Q: The target is a Eubacteriales protein containing the N-terminal domain of a PadR transcription regulator.

Its sequence is: MARGRSSFKMGTVEMLVLYLLEKKDLYGYQLTNLIREISEGDVDMQESTLYPTVYKLREKGYLSEREVIVGKRRLRVYYHLEDSGRERLADLLEDYRQITRGIRRILECDTLPEEQEK

The starting design is a 67-residue minibinder: SAYEVALVRMIFNGFADQFFDKLEREGIGGDDPITDRALDIMDAFRASQSLDEMRAVFAELKREAAQ

Computed backbone of the complex, before any changes:
């Protein structure tokens, strides 16, 4: 069973990956590193979470792979966000905004609504 | 399965990038024998189309390390 914090982060993995790829094509290590750096360590996405997510996104056609030779013969695989992935991202962002508004309202509730006892 | 092969390859590519980026930061050049050997292993691993082929690459590496 994943820890509560880990489960919460897994629910946003797809959105964060698509969001970064909208900025530019990135390779896998770059994705994990950027997420850690930008979030200042608050979101620590492990490879064991990232790559199953990337695989599913590729299979759905939301992203694609491009191989590049780096230096003499080093192979690097970049991920590229497809148009269908941009649409998926927009849906995920709207869902996230709605859910986080609801969560914030709950966490800011100091006095519970009155219950009717019968 | 094809999912498992694809997943292992993706994970391996990620670790390979991290490994070579670290070597560059430490000044270990592309001409270093360690770099060439690592690239040979990664080429063999990427050419593997099944978990059995990947295991064969690992088994050969183990045999070499025992010498």
């Amino acid at each position: 069973m994943a820890r509560g914090r880990s489960s919460f982060k897994m629910g946003t993995v797809e959105m964060l990956v698509l969001y970064l790829l909208e900025k530019k094509d990135l390779y896998g290590y770059q994705l994990t590193n950027l997420i850690r750096e930008i979030s200042e360590g608050d979101v620590d996405m492990q490879e064991s979470t990232l790559y199953p997510t990337v695989y599913k996104l590729r299979e759905k056609g939301y992203l694609s792979e491009r191989e590049v030779i780096v230096g003499k013969r080093r192979l690097r695989v970049y991920y590229h966000l497809e148009d269908s992935g941009r649409e998926r991202l927009a849906d995920l962002l709207e869902d996230y905004r709605q859910i986080t508004r609801g969560i914030r309202r709950i966490l800011e509730c100091d006095t519970l609504p009155e219950e009717q006892e019968k | 399965s094809a999912y498992e092969v694809a997943l292992v390859r993706m994970i391996f590519n990620g670790f390979a990038d991290q490994f070579f980026d670290k070597l560059e930061r430490e000044g270990i050049g592309g001409d270093d024998p360690i770099t060439d050997r690592a690239l040979d292993i990664m080429d063999a691993f990427r050419a593997s189309q099944s978990l059995d082929e990947m295991r064969a690459v690992f088994a050969e590496l183990k045999r070499e390390a025992a010498q």

Where on the target does it sit?

A: Binder helix 1 lies across a tyrosine-rich surface that includes target Y27, Y29, Y51 and Y55. Helix 2 meets a positively charged stretch running from target K72 to R76. Every structure and outcome here is computed, and none is confirmed by experiment.

Q: Call the best design at each point the parent sequence. What does the swap Y3L do to it?

A: Binder Y3, near the start of helix 1, rests against target Y55. The variant is predicted to bind far better and becomes the parent sequence. Leucine still touches Y55, and may fit there more easily than a bulky ring. Distant contacts shift too: binder M42 reaches target R74, and binder R46 trades a hydrogen bond to the target L75 backbone for a salt bridge with E67.

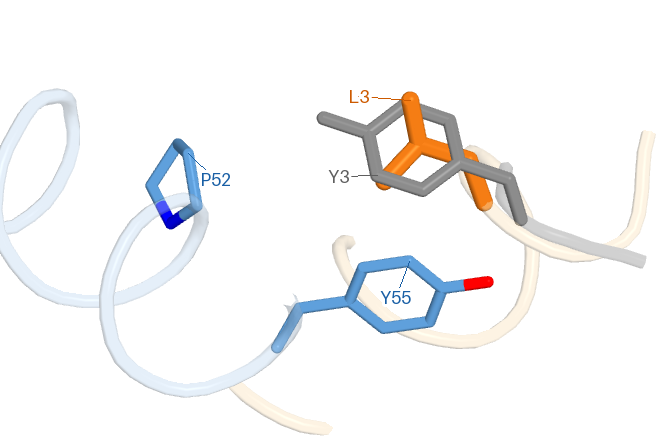
Y3L beside target P52 and Y55, with the old side chain gray, the new one orange and target residues blue. Only one of the repeated predictions is pictured each time, with dashes for its possible hydrogen bonds; only those that persist from model to model count as bonds in the text.

Q: What about D17F?

A: Binder D17, in helix 1, touches target Y27 and Y29 and forms salt bridges with R74 and R76. Predicted binding is far weaker, and the variant cannot be placed reliably on the target. A large, uncharged ring probably makes a poor partner for those arginines.

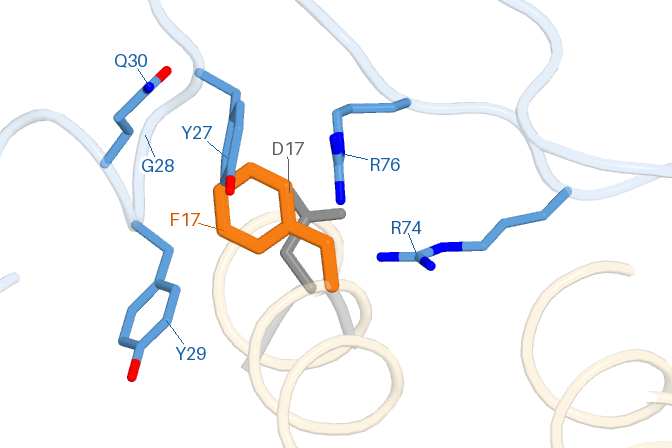
D17F laid onto the parent sequence's pose, near target Y27, Y29, R74 and R76.

Q: And L39R, in helix 2?

A: Binder L39 lies along target R73 and R74. Predicted binding is about the same, so leucine stays. The arginine touches target K72 and R73 and hydrogen-bonds to the K72 backbone, a gain that repulsion between like charges may cancel.

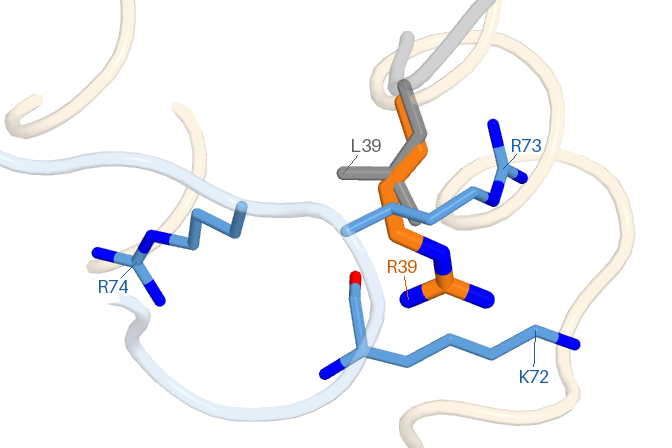
L39R with target K72, R73 and R74.

Q: How does M10I fare?

A: Binder M10, in helix 1, nestles among target Y51, V54 and Y55. This variant is predicted to bind about equally well and is not kept. Isoleucine loses V54 but holds both tyrosines, which seems to be enough nonpolar contact.

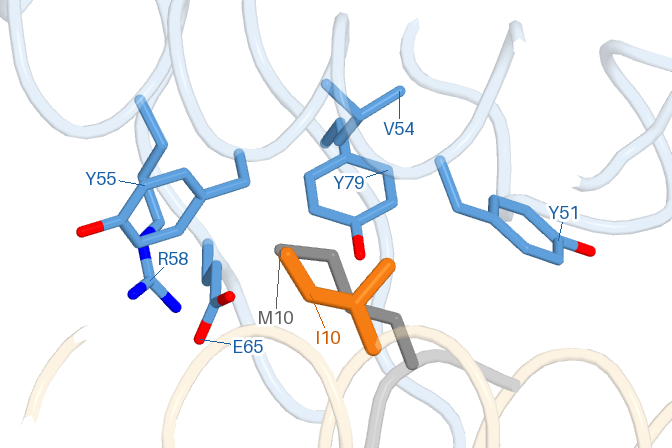
M10I among target Y51, V54 and Y55.

Q: What happens with R46K?

A: Binder R46, in helix 2, pairs with target E67 and touches L75. Predicted binding hardly changes, and arginine stays. Lysine makes the same contacts, presumably because it is also long and positive.

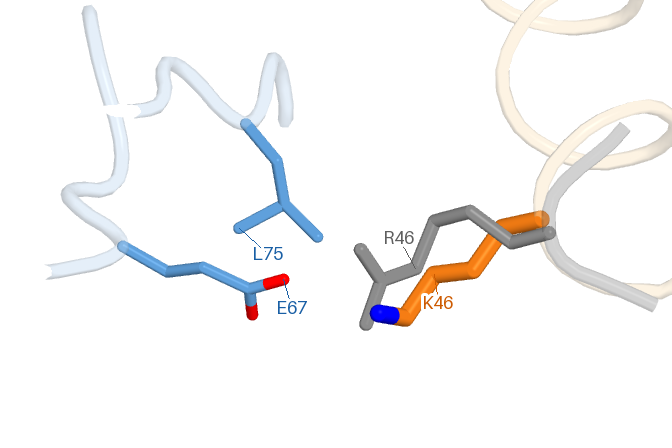
R46K beside target E67 and L75.

Q: And Q18V?

A: Binder Q18, in helix 1, leans on target Y29. The variant is a far poorer predicted binder. Valine still touches Y29, while binder M42 loses target R74 and binder M10 gains target R58. These contacts do not explain so large a drop, though valine's low preference for helices might contribute.

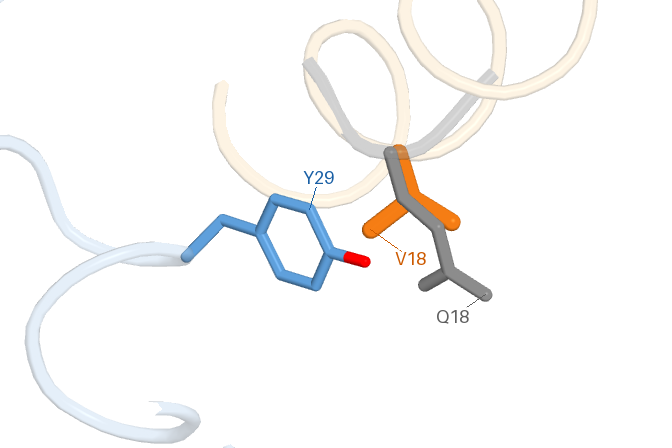
Q18V next to target Y29.

Q: What does L3V do?

A: Binder L3 touches target Y55. With valine, predicted binding is stronger, and this becomes the parent sequence. The contacts are unchanged, so a neater fit of the shorter side chain against Y55 is only a guess.

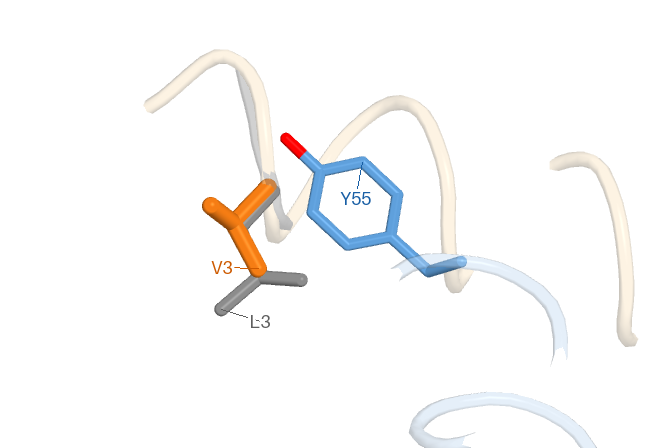
L3V next to target Y55.

Q: How about M10Q?

A: Binder M10 still sits among target Y51, V54 and Y55. The variant is predicted to bind worse. Glutamine keeps Y51 and adds a hydrogen bond to target Y79, but loses V54 and Y55. Since isoleucine gives up V54 without harm, the likelier cost is losing Y55 or putting a polar amide in a nonpolar patch.

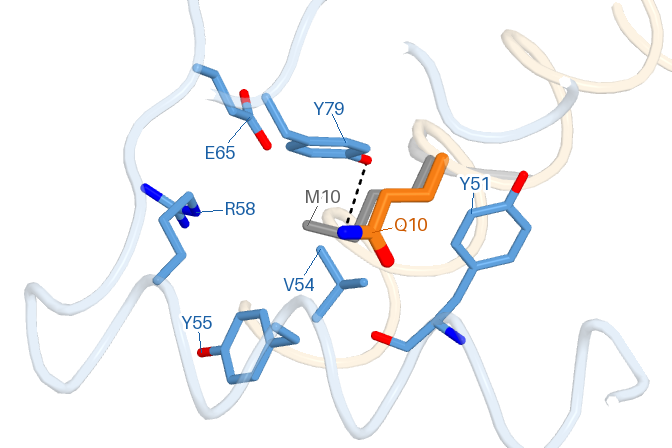
M10Q with target Y51, V54, Y55 and Y79.

Q: What comes of L7Y/E24S?

A: In helix 1, binder L7 touches target Y51 and P52, and binder E24 forms a salt bridge with target R74. Predicted binding stays about level, and neither swap is kept. The new tyrosine contacts target P52 and Y55, while serine finds no lasting partner. Both swaps may be harmless, or their effects may offset each other.

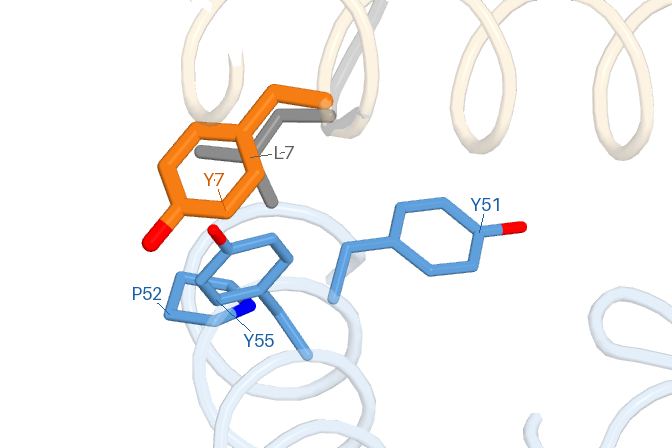
L7Y near target Y51, P52 and Y55.

Q: And R46H?

A: Binder R46 has its salt bridge to target E67 and its contact with L75. The variant is a comparable predicted binder, leaving the parent sequence as it is. Histidine keeps only L75, which suggests that the salt bridge adds little.

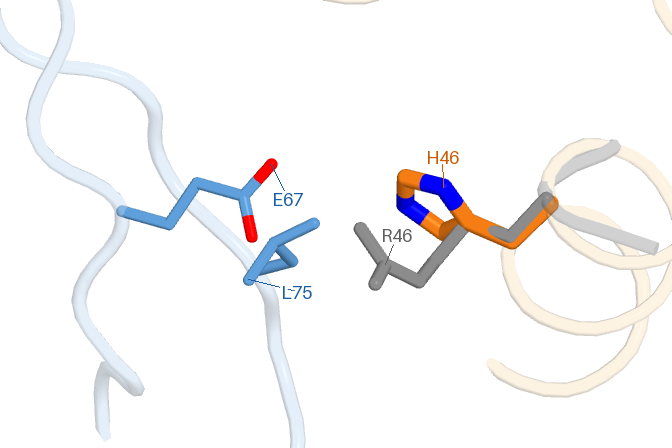
R46H beside target E67 and L75.

Q: What about L39G?

A: Binder L39 rests on target R73 and R74. Predicted binding is weaker with glycine, which offers only a backbone hydrogen bond to R73. Removing the side chain probably costs contact with the arginines' hydrocarbon stems, and glycine may also loosen helix 2.

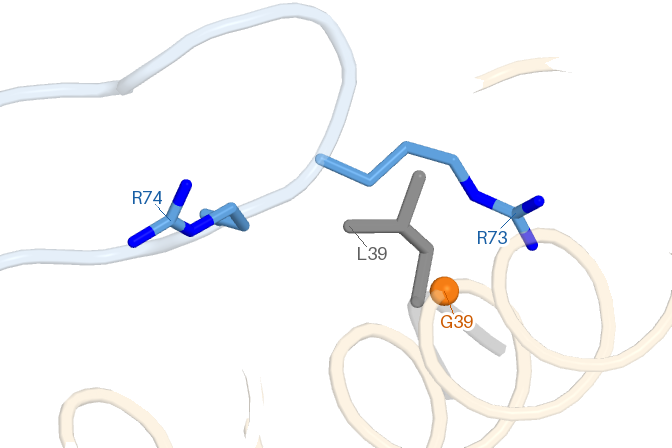
L39G with target R73 and R74.

Q: How does D17S compare?

A: In the current parent sequence, D17 touches target Y27 and Y29 and pairs with R76. Serine makes a poorer predicted binder. It retains only Y27, and although binder D21 picks up a salt bridge to R76, that apparently does not compensate. Together with D17F, this points to a need for negative charge at position 17.

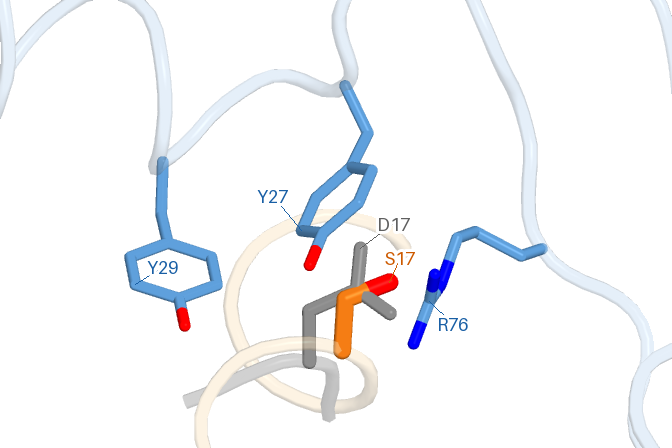
D17S near target Y27, Y29 and R76.

Q: What does I11F/D21E do?

A: Both are in helix 1, where I11 touches target Y51 and D21 touches target Y29. The variant is predicted to bind better and becomes the parent sequence. Phenylalanine spreads over target E47, S48 and Y51. Glutamate keeps Y29, hydrogen-bonds to target Y27 and forms a salt bridge with R76. Longer reach could help at either position, but neither swap can be credited alone.

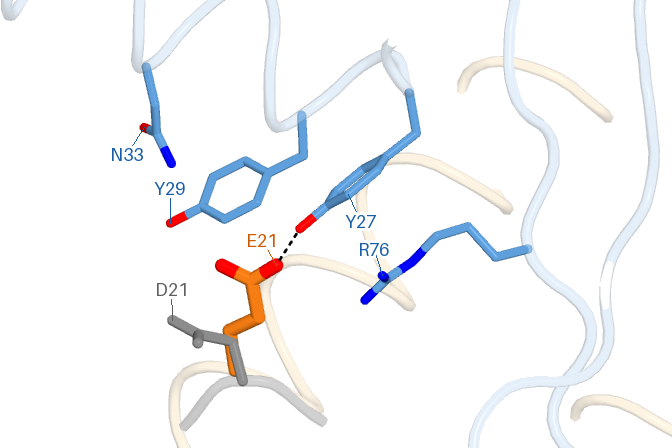
D21E with target Y27, Y29, N33 and R76.

Q: And M42Q?

A: Binder M42, in helix 2, lies against target R74. There is little change in predicted binding, so methionine stays. Glutamine instead touches target L75 and hydrogen-bonds to its backbone, seemingly an even trade.

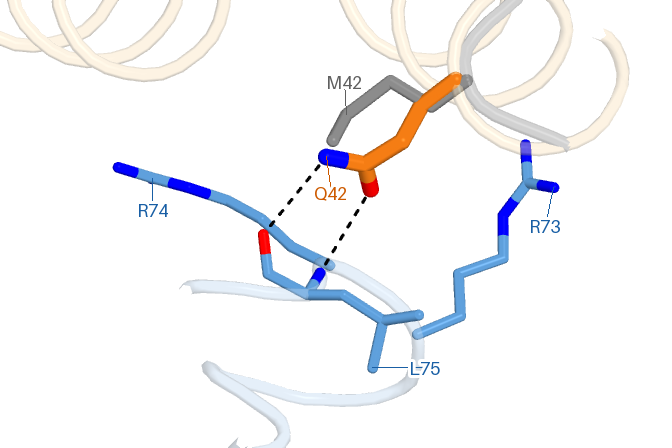
M42Q beside target R73, R74 and L75.

Q: What about G30E?

A: Binder G30 sits in the loop between the helices, with no consistent target contact. The variant is predicted to bind much as before and is not kept. Glutamate only grazes target G71 and K72, probably too lightly to matter.

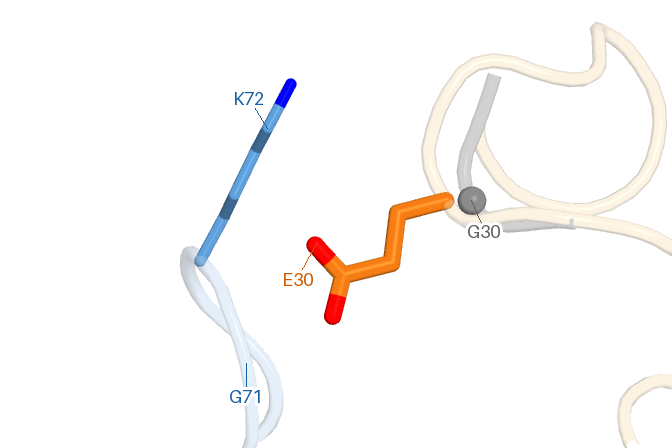
G30E near target G71 and K72.

Q: How does V3Y/M42Q fare?

A: Binder V3 touches target Y55, and binder M42 touches target R74. Predicted binding is about the same, and the parent sequence stands. Tyrosine contacts Y55, and glutamine again bonds to the target L75 backbone. Since M42Q alone is neutral, tyrosine seems to cost little here, unlike in the starting design. The contacts do not show why, though I11F/D21E may make position 3 less decisive.

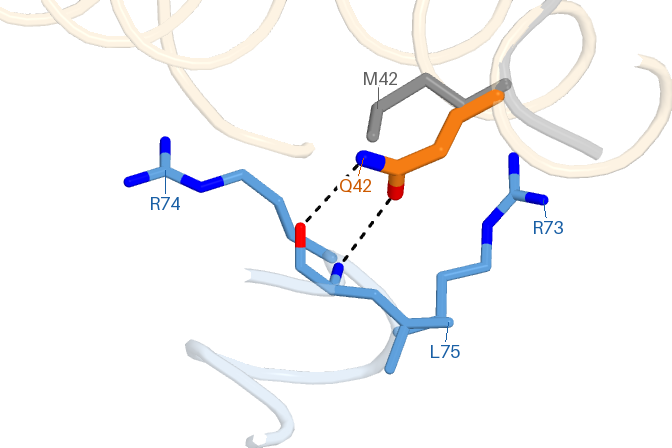
M42Q, from V3Y/M42Q, with target R73, R74 and L75.

Q: What happens with M10W?

A: In the current parent sequence, M10 lies among target Y51, V54, Y55 and R58. The variant is predicted to bind far worse, so methionine stays. It has no dependable modelled position on the target, which leaves its contacts unknown. Tryptophan's rigid double ring is probably too bulky for a space that accepts methionine or isoleucine.

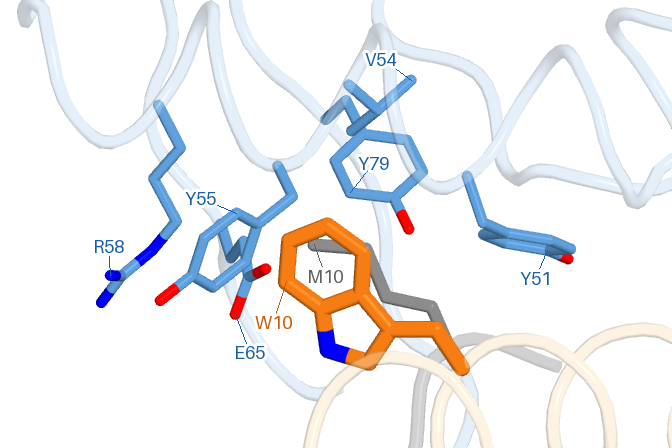
M10W laid onto the parent sequence's pose, near target Y51, V54, Y55 and R58.

Q: Which design is best overall?

A: The one carrying Y3V/I11F/D21E, which has a confidently modelled interface and is predicted to bind far better than the start.

Its sequence is: SAVEVALVRMFFNGFADQFFEKLEREGIGGDDPITDRALDIMDAFRASQSLDEMRAVFAELKREAAQ

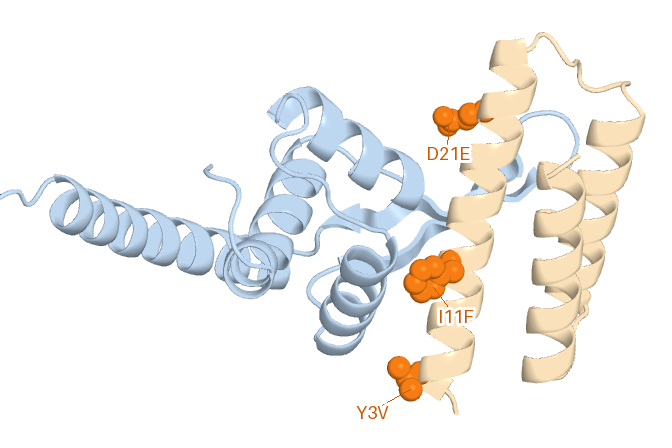
The whole final complex, with the target pale blue, the binder pale orange and the Y3V/I11F/D21E side chains as orange spheres.

Q: So what does this target want from a binder?

A: The predictions favor a nonpolar face on helix 1 against target Y51 and Y55. That means a compact valine at binder position 3, though its advantage depends on the surrounding sequence, and methionine or isoleucine at 10.

Farther along, they favor aspartate at 17 facing target R76, and glutamine at 18 against target Y29. Phenylalanine at 11 and glutamate at 21 are favored as a pair. On helix 2, position 39 does better with a substantial side chain along target R73. Binder D40 and D43 also pair with that arginine, though no variant tests them. Positions 30, 42 and 46 tolerate the swaps tried.

The predictions argue against glutamine or tryptophan at 10, phenylalanine or serine at 17, valine at 18 and glycine at 39.